# Antibody mutations at the RraB interface

The target is the ribonuclease E inhibitor RraB from Pseudoalteromonas carrageenovora. Its site is a largely helical surface that mixes glutamates with leucines and aromatic residues, and the binder is an antibody Fv.

Target sequence: MNPDLNSINNVFAKMDSNDWGISGDLKWGFFFFSSEKGYLDQIFLELKEHSYVVENIYQNENHEWILQVSKIEVLEPEKLYRRCLAFNQLAETYNAYFDGWDVGNSV

Starting design: VH: QVQLVQSGAEVKKPGSSVKVSCKASGGISDFLVLSWVRQAPGQGLEWMGGIFHLFDSINYAQKFQGRVTITADESTSTAYMELSSLRSEDTAVYYCARREGSESRGDLKEVWGQGTMVTVSS VL: QSVLTQPPSVSGAPGQRVTISCTGGNSNSGGPFVLHWYQQLPGAAPKLLIYGNNRRPSGVPDRFSGSQSGTSASLAITGLQADDEADYYCQSLVARLRVWFFGGGTQLTVL

Here is the predicted structure of the unmutated complex.
Amino acid sequence: MNPDLNSINNVFAKMDSNDWGISGDLKWGFFFFSSEKGYLDQIFLELKEHSYVVENIYQNENHEWILQVSKIEVLEPEKLYRRCLAFNQLAETYNAYFDGWDVGNSV
Amino acid sequence: QVQLVQSGAEVKKPGSSVKVSCKASGGISDFLVLSWVRQAPGQGLEWMGGIFHLFDSINYAQKFQGRVTITADESTSTAYMELSSLRSEDTAVYYCARREGSESRGDLKEVWGQGTMVTVSS
Amino acid sequence: QSVLTQPPSVSGAPGQRVTISCTGGNSNSGGPFVLHWYQQLPGAAPKLLIYGNNRRPSGVPDRFSGSQSGTSASLAITGLQADDEADYYCQSLVARLRVWFFGGGTQLTVL
Repeated sequence: MNPDLNSINNVFAKMDSNDWGISGDLKWGFFFFSSEKGYLDQIFLELKEHSYVVENIYQNENHEWILQVSKIEVLEPEKLYRRCLAFNQLAETYNAYFDGWDVGNSV
Repeated sequence: QVQLVQSGAEVKKPGSSVKVSCKASGGISDFLVLSWVRQAPGQGLEWMGGIFHLFDSINYAQKFQGRVTITADESTSTAYMELSSLRSEDTAVYYCARREGSESRGDLKEVWGQGTMVTVSS
Repeated sequence: QSVLTQPPSVSGAPGQRVTISCTGGNSNSGGPFVLHWYQQLPGAAPKLLIYGNNRRPSGVPDRFSGSQSGTSASLAITGLQADDEADYYCQSLVARLRVWFFGGGTQLTVL
């Protein structure tokens, strides 16, 4: 993934204008993919100890494995940007790719 | 490009401590993983421990647990490794290494300091 | 405790292909284990050569390649050059503990 702080800032501004409560806890989702499920299992072992939960592990039509994890936390644009840089590195370490993030209400 | 500059060579007596610094040039830096690695003369590489910024954690190799302390000062962009209760077998070059993420997918960069020779002799 | 085993030395002539093995890797998940490879030229700090079993950092030529199968990994060097004469280390991570191990190193001699 190629994270862009300006794009993240724009998403936060849009969320704020729609009263998402961006200063509080939200459910942040993160997506990893690999040709081998075992690499994604190792990424989850790293994340499991830090309050991430698995939402789904599945194989798509192109035989790629996808790991979807989530964490309820307070993020700001710079923290999310740094998280994306770190997740790129985590994925590369385990022969995987970080695909991106999403956000939803925690409640 | 980030450069890591380490403190100068030190000569220490057995039973003392040494504190090696590792400063990132280029201002305040965000690192994702910073490691300390040593190499005794004519020997292989030995990982001592590291700072894992993503997890706010510091981890040590079992061999050094209780003797090594790794810290960082973000205001000066400087990391430190302190090794206590020095023995002659702690004579080695001590390296710091920092993993940089690329803003591009499929690239990983790692920068090493120049090394710090620590000699422990009576 | 994981122990990464490398041959102490390998040699080859200029232009040849050599391989350096690394065995004893382990993963916490039963999946493929993950290795990184380092080159250390005489008198220099180590340099990351291969990461994630088979990926190259920018600036590493494609005559260096990595592979992994079962409990073994290999670094392959094709088109061997005199300045490839160096020590080569594999490195593994224990994912949950975030502890890294180096192999004992392999001295490559170019004949």

All structures and changes in binding described here are computed, and none is measured. The prefixes H: and L: mark the antibody's heavy and light chains, each numbered sequentially, while unprefixed residues belong to RraB. Each design is compared with the baseline, the best design so far.

## Around Glu92 and Asn95

L:Tyr51Leu is predicted to impair binding. This framework tyrosine lies against Glu92 and hydrogen-bonds to it. Leucine has neither ring nor hydroxyl, a plausible cost, although the mutant yields no reliable model of the complex.

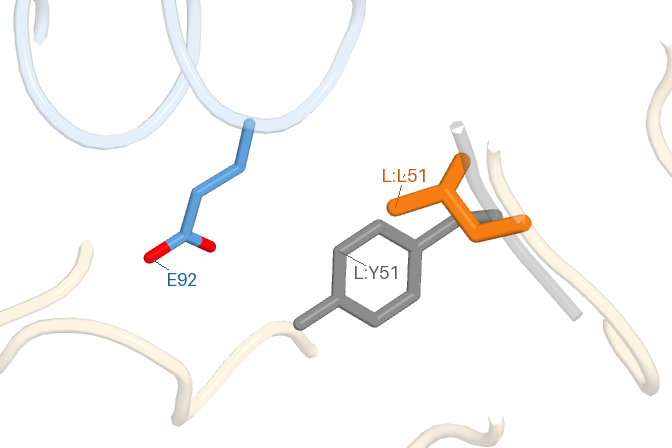
L:Tyr51Leu beside Glu92, with the old side chain gray, the new one orange and the target blue. Here and below, any dashes link polar atoms that lie close in one sampled model; only those that persist from model to model count as bonds in the text.

L:Asn28Phe + L:Asn54Ser is expected to reduce affinity sharply. L:Asn28 in CDR-L1 has no consistent target contact, whereas L:Asn54 in CDR-L2 hydrogen-bonds to Asn95. Serine may be too short to keep that bond, but the pose is uncertain and either mutation could be responsible.

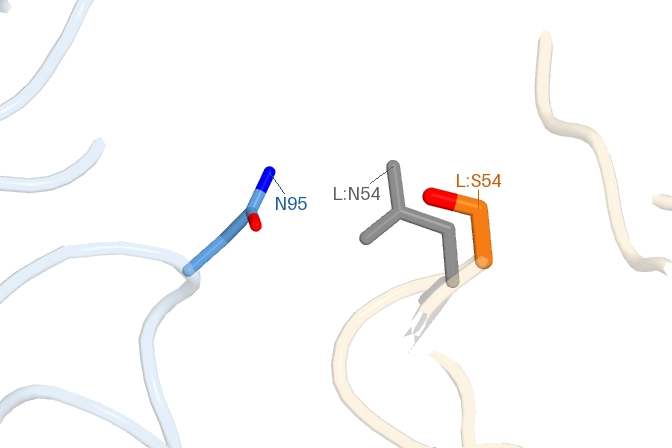
L:Asn54Ser next to Asn95.

In CDR-H3, H:Ser104Thr + H:Leu108Gly is predicted to impair binding severely. The serine only grazes Asn2, while the leucine rests on Glu92. Glycine removes that side chain and may loosen the loop, though no dependable pose confirms this.

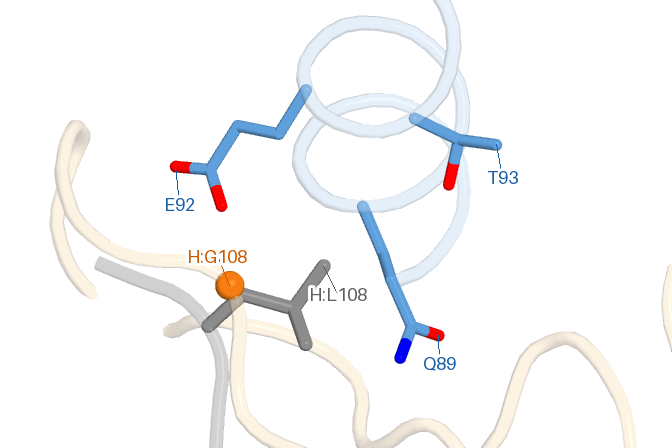
H:Leu108Gly with Gln89, Glu92 and Thr93.

## The Glu46 patch

H:Phe55Tyr + L:Ala95Pro is predicted to improve binding and becomes the baseline. In CDR-H2, tyrosine keeps the ring's packing against Glu46, Leu47 and His50 and adds a hydrogen bond to Glu46, a natural partner for a hydroxyl. The proline retains Tyr94, trades Glu46 for Gln42 and may stiffen CDR-L3, where L:Arg96 now meets Glu49. Either mutation, or both, could supply the gain.

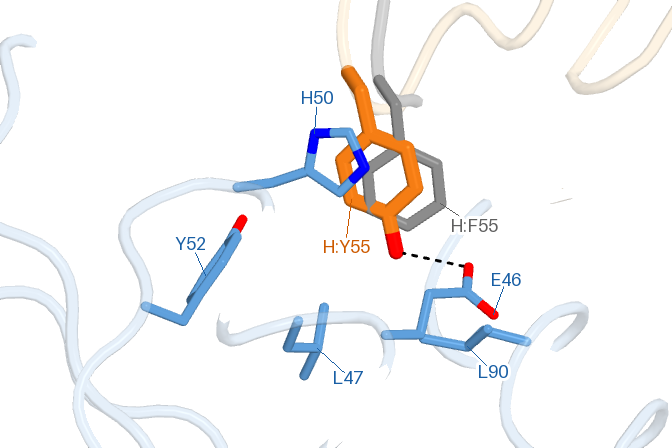
H:Phe55Tyr among Glu46, Leu47 and His50.

A large reduction in affinity is expected from H:Tyr55Leu + L:Asn54Phe. It removes both the tyrosine on the Glu46 patch and the amide bonded to Asn95. Neither new side chain can replace those hydrogen bonds, which may be why the antibody cannot be placed with confidence.

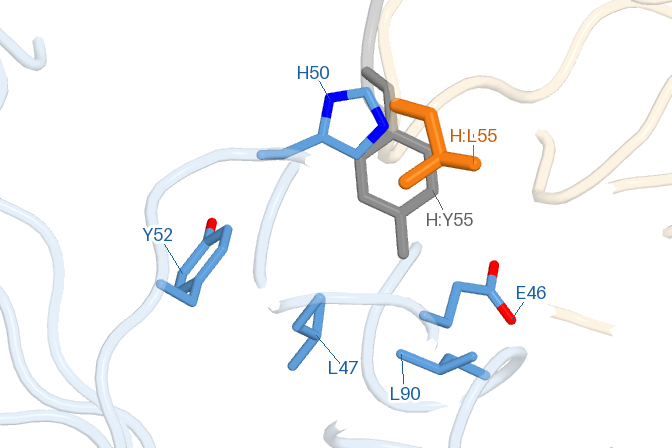
H:Tyr55Leu with Glu46, Leu47 and His50.

## From Asn88 to Tyr97

L:Arg55Met, in CDR-L2, is expected to reduce affinity. Arginine forms a salt bridge with Glu92 and hydrogen-bonds to Asn95, Tyr97 and the backbone of Asn95 and Ala96. Methionine merely brushes Asn95, suggesting that length cannot substitute for charge and hydrogen-bond donors here.

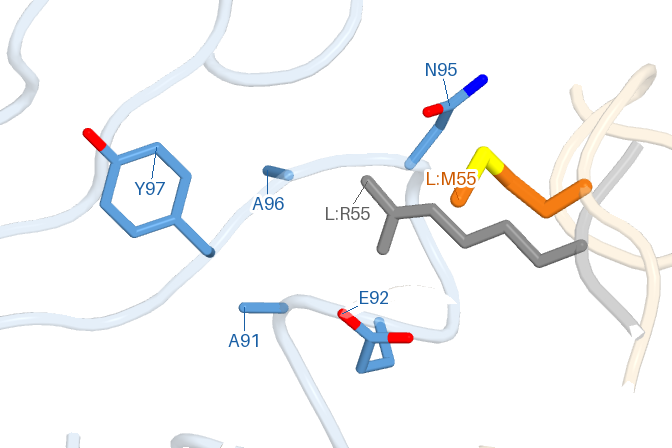
L:Arg55Met facing Glu92, Asn95, Ala96 and Tyr97.

H:Ser102Tyr + H:Leu108Pro is predicted to impair binding greatly. In the baseline, the serine has a backbone-mediated hydrogen bond with Asn88 and the leucine contacts Gln89. A bulky ring or a restrictive proline could distort CDR-H3, but the modelled pose is too uncertain to tell.

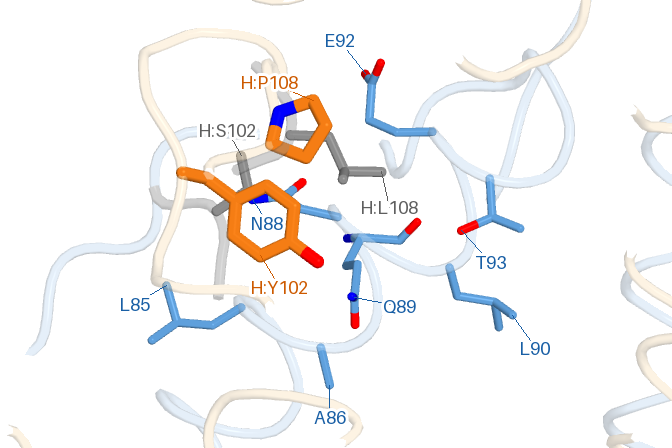
H:Ser102Tyr + H:Leu108Pro laid onto the baseline pose, near Asn88, Gln89 and Glu92.

With H:Arg105Tyr, also in CDR-H3, expected affinity falls steeply. Tyrosine keeps the contact with Tyr97, adds one with Glu92 and bonds to the Ala96 backbone. However, L:Arg55 loses its Glu92 salt bridge and its bond to the Asn95 backbone, and H:Ser102 releases Asn88. The ring apparently competes for surface that the light chain already uses.

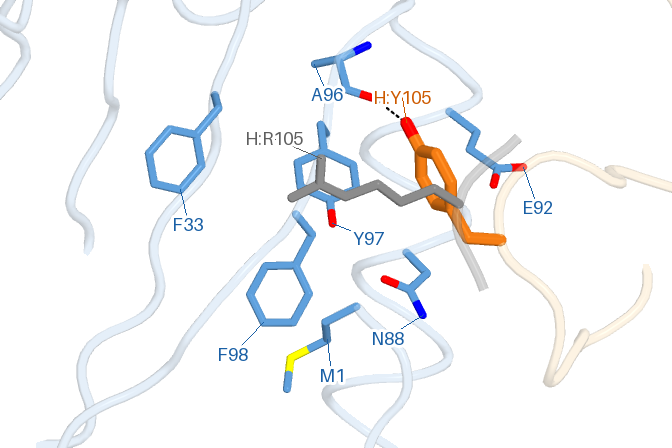
H:Arg105Tyr beside Glu92, Ala96 and Tyr97.

## Tyr39, Tyr94 and the Gln42 helix

L:Asn53Pro + L:Leu93Tyr is predicted to impair binding. In CDR-L2, proline replaces a hydrogen bond to Tyr39 with packing against Tyr39 and Asn95, and neighbouring L:Gly52 loses its backbone bond to Asn95. In CDR-L3, tyrosine contacts Glu46 where leucine met Tyr94. The new packing seems not to repay the lost bonds.

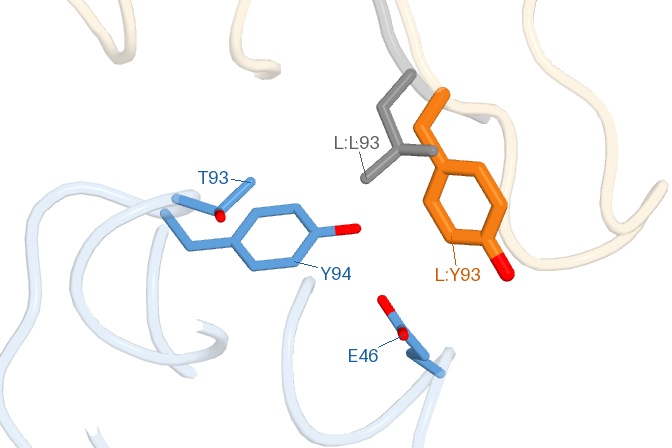
L:Leu93Tyr with Glu46, Thr93 and Tyr94.

At the same positions, L:Asn53Thr + L:Leu93Phe is expected to reduce affinity greatly. Phenylalanine reaches both Glu46 and Tyr94, but threonine scarcely meets Tyr39, and L:Arg55 lets go of Tyr97. Both designs lose the Tyr39 bond and enlarge L:Leu93, so these possible causes cannot be separated.

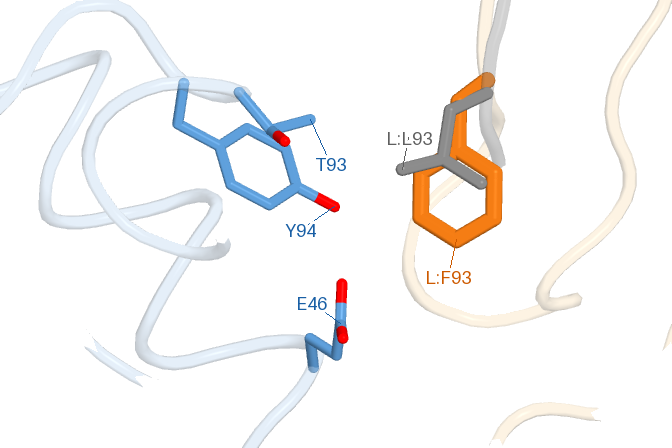
L:Leu93Phe near Glu46, Thr93 and Tyr94.

The CDR-L1 pair L:Ser29Leu + L:Gly31His is predicted to impair binding. The original residues skim Gly38, Gln42 and Leu45. Leucine finds no steady partner and histidine only brushes Gln42, so the added bulk appears to gain little, while the bonds from H:Ser102 to Asn88 and L:Asn54 to Asn95 disappear.

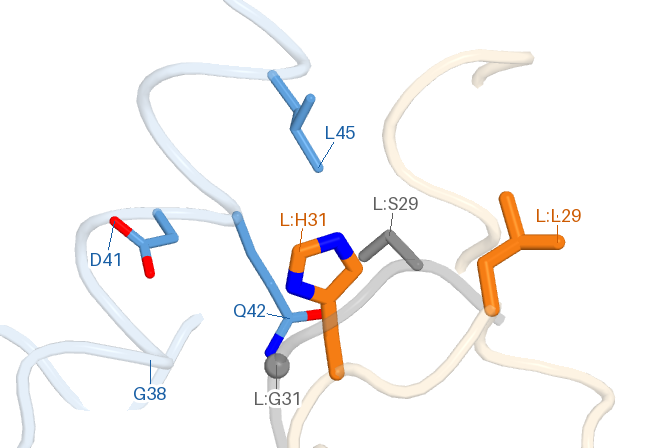
L:Ser29Leu + L:Gly31His alongside Gly38, Gln42 and Leu45.

H:Tyr55Asn is expected to reduce affinity drastically. Asparagine can form hydrogen bonds but lacks the ring that covers Glu46, Leu47 and His50. No trustworthy pose emerges, yet this single mutation suggests that polarity alone is insufficient.

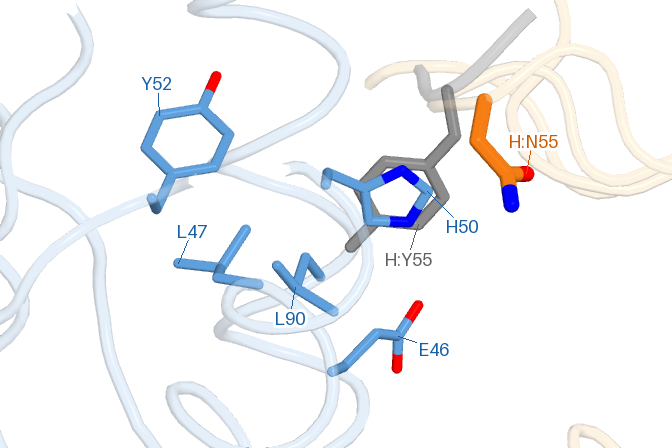
H:Tyr55Asn near Glu46, Leu47 and His50.

## The helix ends at Leu85 and Gly38

H:Gly101Asn is predicted to leave binding about unchanged and is not kept. Asparagine settles against Leu85, which the CDR-H3 glycine hardly reaches, and L:Arg98 gains contact with His50. Losses at Asn88 and Tyr97 may offset these additions.

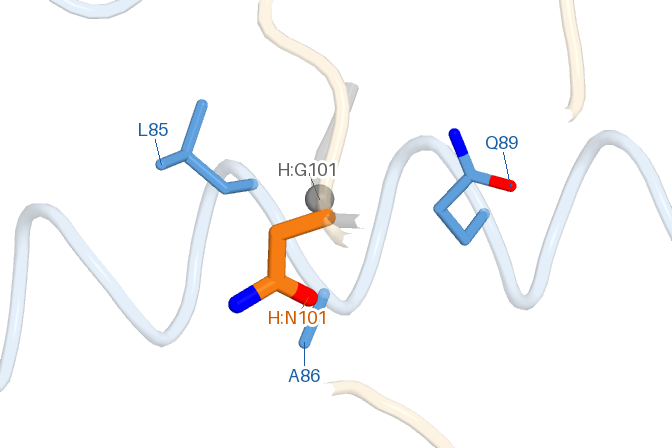
H:Gly101Asn with Leu85, Ala86 and Gln89.

Reduced affinity is expected for L:Ser29Arg + L:Gly31Ala. Alanine sits more closely on Gly38 than glycine does, but arginine loses the serine's faint contacts with Gln42 and Leu45. L:Arg55 also parts from Tyr97, but that happens in the preceding neutral design too, so the contacts offer no clear explanation.

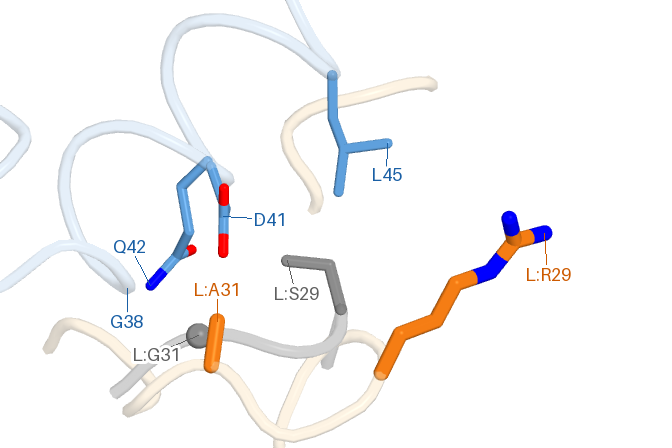
L:Ser29Arg + L:Gly31Ala beside Gly38, Gln42 and Leu45.

## The Gln89 helix and His50

H:Leu108Phe is expected to enhance affinity and joins the baseline. Leucine contacts Gln89, whereas the broader ring spans Gln89 and Thr93. H:Ser102 gains packing against Asn88 and Gln89, and H:Glu103 a backbone bond with Asn2. A better-seated CDR-H3 seems to outweigh losing the H:Glu103 bond to Tyr81 and the L:Arg98 salt bridge to Glu46.

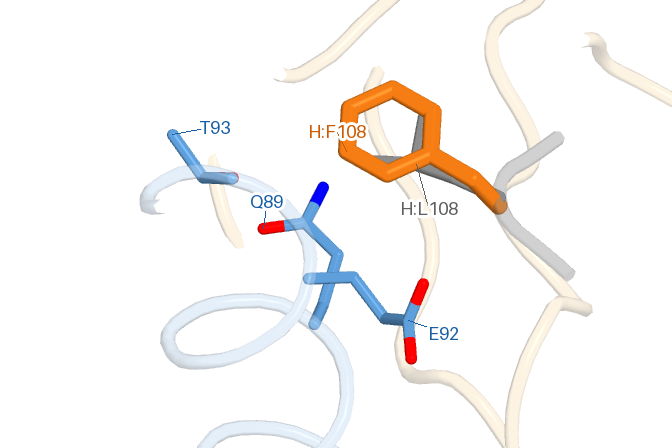
H:Leu108Phe with Gln89, Glu92 and Thr93.

H:Tyr55Pro + H:Gly106Tyr is predicted to impair binding severely. Proline touches His50 and Tyr52 but abandons Glu46 and Leu47, while the new CDR-H3 tyrosine preserves glycine's backbone bond to Glu92. Losing the CDR-H2 ring is a likely contributor, though the pair does not isolate it.

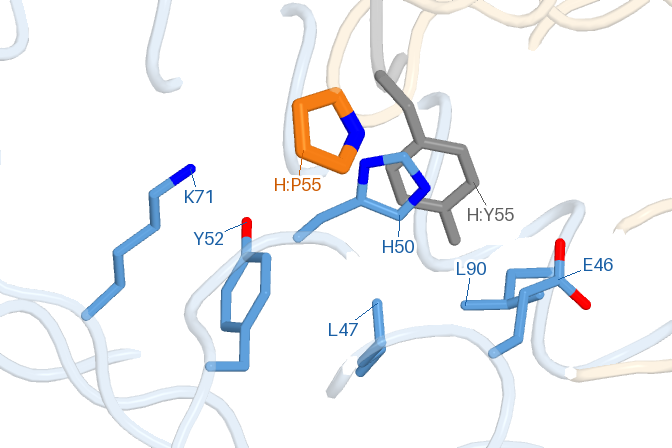
H:Tyr55Pro among Glu46, Leu47, His50 and Tyr52.

For H:Ser102Gly + H:Ser104Pro, expected affinity is greatly reduced. H:Ser102 makes backbone hydrogen bonds with Leu85 and Asn88 and lies against Asn88 and Gln89; glycine keeps only glancing contacts. Proline, like the serine it replaces, hardly touches RraB. Neighbouring contacts with Asn2, Leu85 and Glu92 also vanish, suggesting a change in loop shape.

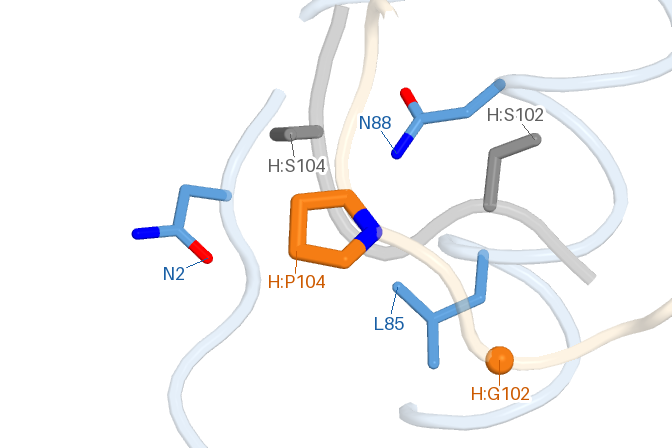
H:Ser102Gly + H:Ser104Pro near Asn2, Leu85 and Asn88, with the old binder laid onto the new pose.

H:Glu100Asp + L:Arg98His is predicted to improve binding and is kept. Either acid in CDR-H3 only grazes Gln89. In CDR-L3, histidine preserves arginine's hydrogen bond to His50 and adds packing against Glu46 and His50, while L:Pro95 gains Leu45. The compact ring may fit this patch better, although the aspartate could also contribute.

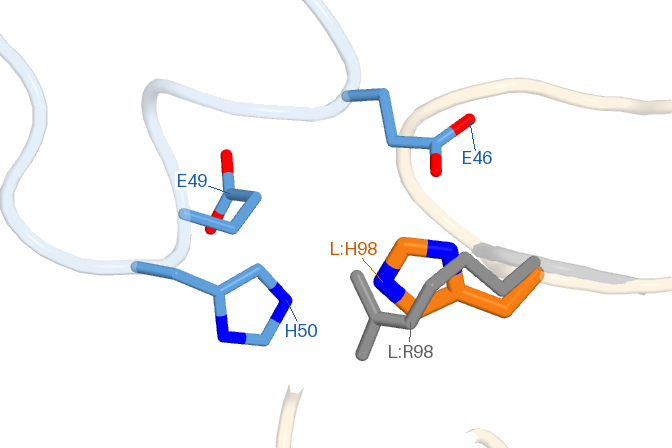
L:Arg98His facing Glu46, Glu49 and His50.

## The interface as a whole

The best design carries H:Phe55Tyr + H:Glu100Asp + H:Leu108Phe + L:Ala95Pro + L:Arg98His. It is predicted to bind far better than the starting antibody, and its interface is modelled with confidence.

Final sequence: VH: QVQLVQSGAEVKKPGSSVKVSCKASGGISDFLVLSWVRQAPGQGLEWMGGIFHLYDSINYAQKFQGRVTITADESTSTAYMELSSLRSEDTAVYYCARRDGSESRGDFKEVWGQGTMVTVSS VL: QSVLTQPPSVSGAPGQRVTISCTGGNSNSGGPFVLHWYQQLPGAAPKLLIYGNNRRPSGVPDRFSGSQSGTSASLAITGLQADDEADYYCQSLVPRLHVWFFGGGTQLTVL

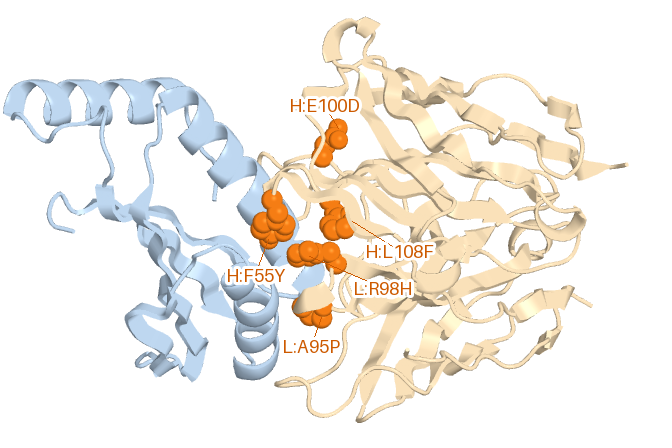
The final complex, with RraB pale blue, the antibody pale orange and the mutated side chains as orange spheres.

The predictions favor aromatic side chains on two helical patches: H:Tyr55 covering Glu46, Leu47 and His50 while bonding to Glu46, and H:Phe108 across Gln89, Glu92 and Thr93. Compact L:Pro95 and L:His98 fit around Glu46, though each arrives with another mutation.

Around Glu92 and Asn95, they favor hydrogen-bond donors, particularly charged L:Arg55 and aromatic L:Tyr51. Paired mutations suggest, less firmly, keeping the amides of L:Asn53 and L:Asn54, aliphatic L:Leu93 and small H:Ser102.

They disfavor removing the H:Tyr55 ring or placing tyrosine at H:Arg105. Designs that introduce glycine or proline into CDR-H3, or enlarge the small CDR-L1 residues at the rim, also fare poorly. A new contact is best judged together with whatever it displaces elsewhere in the interface.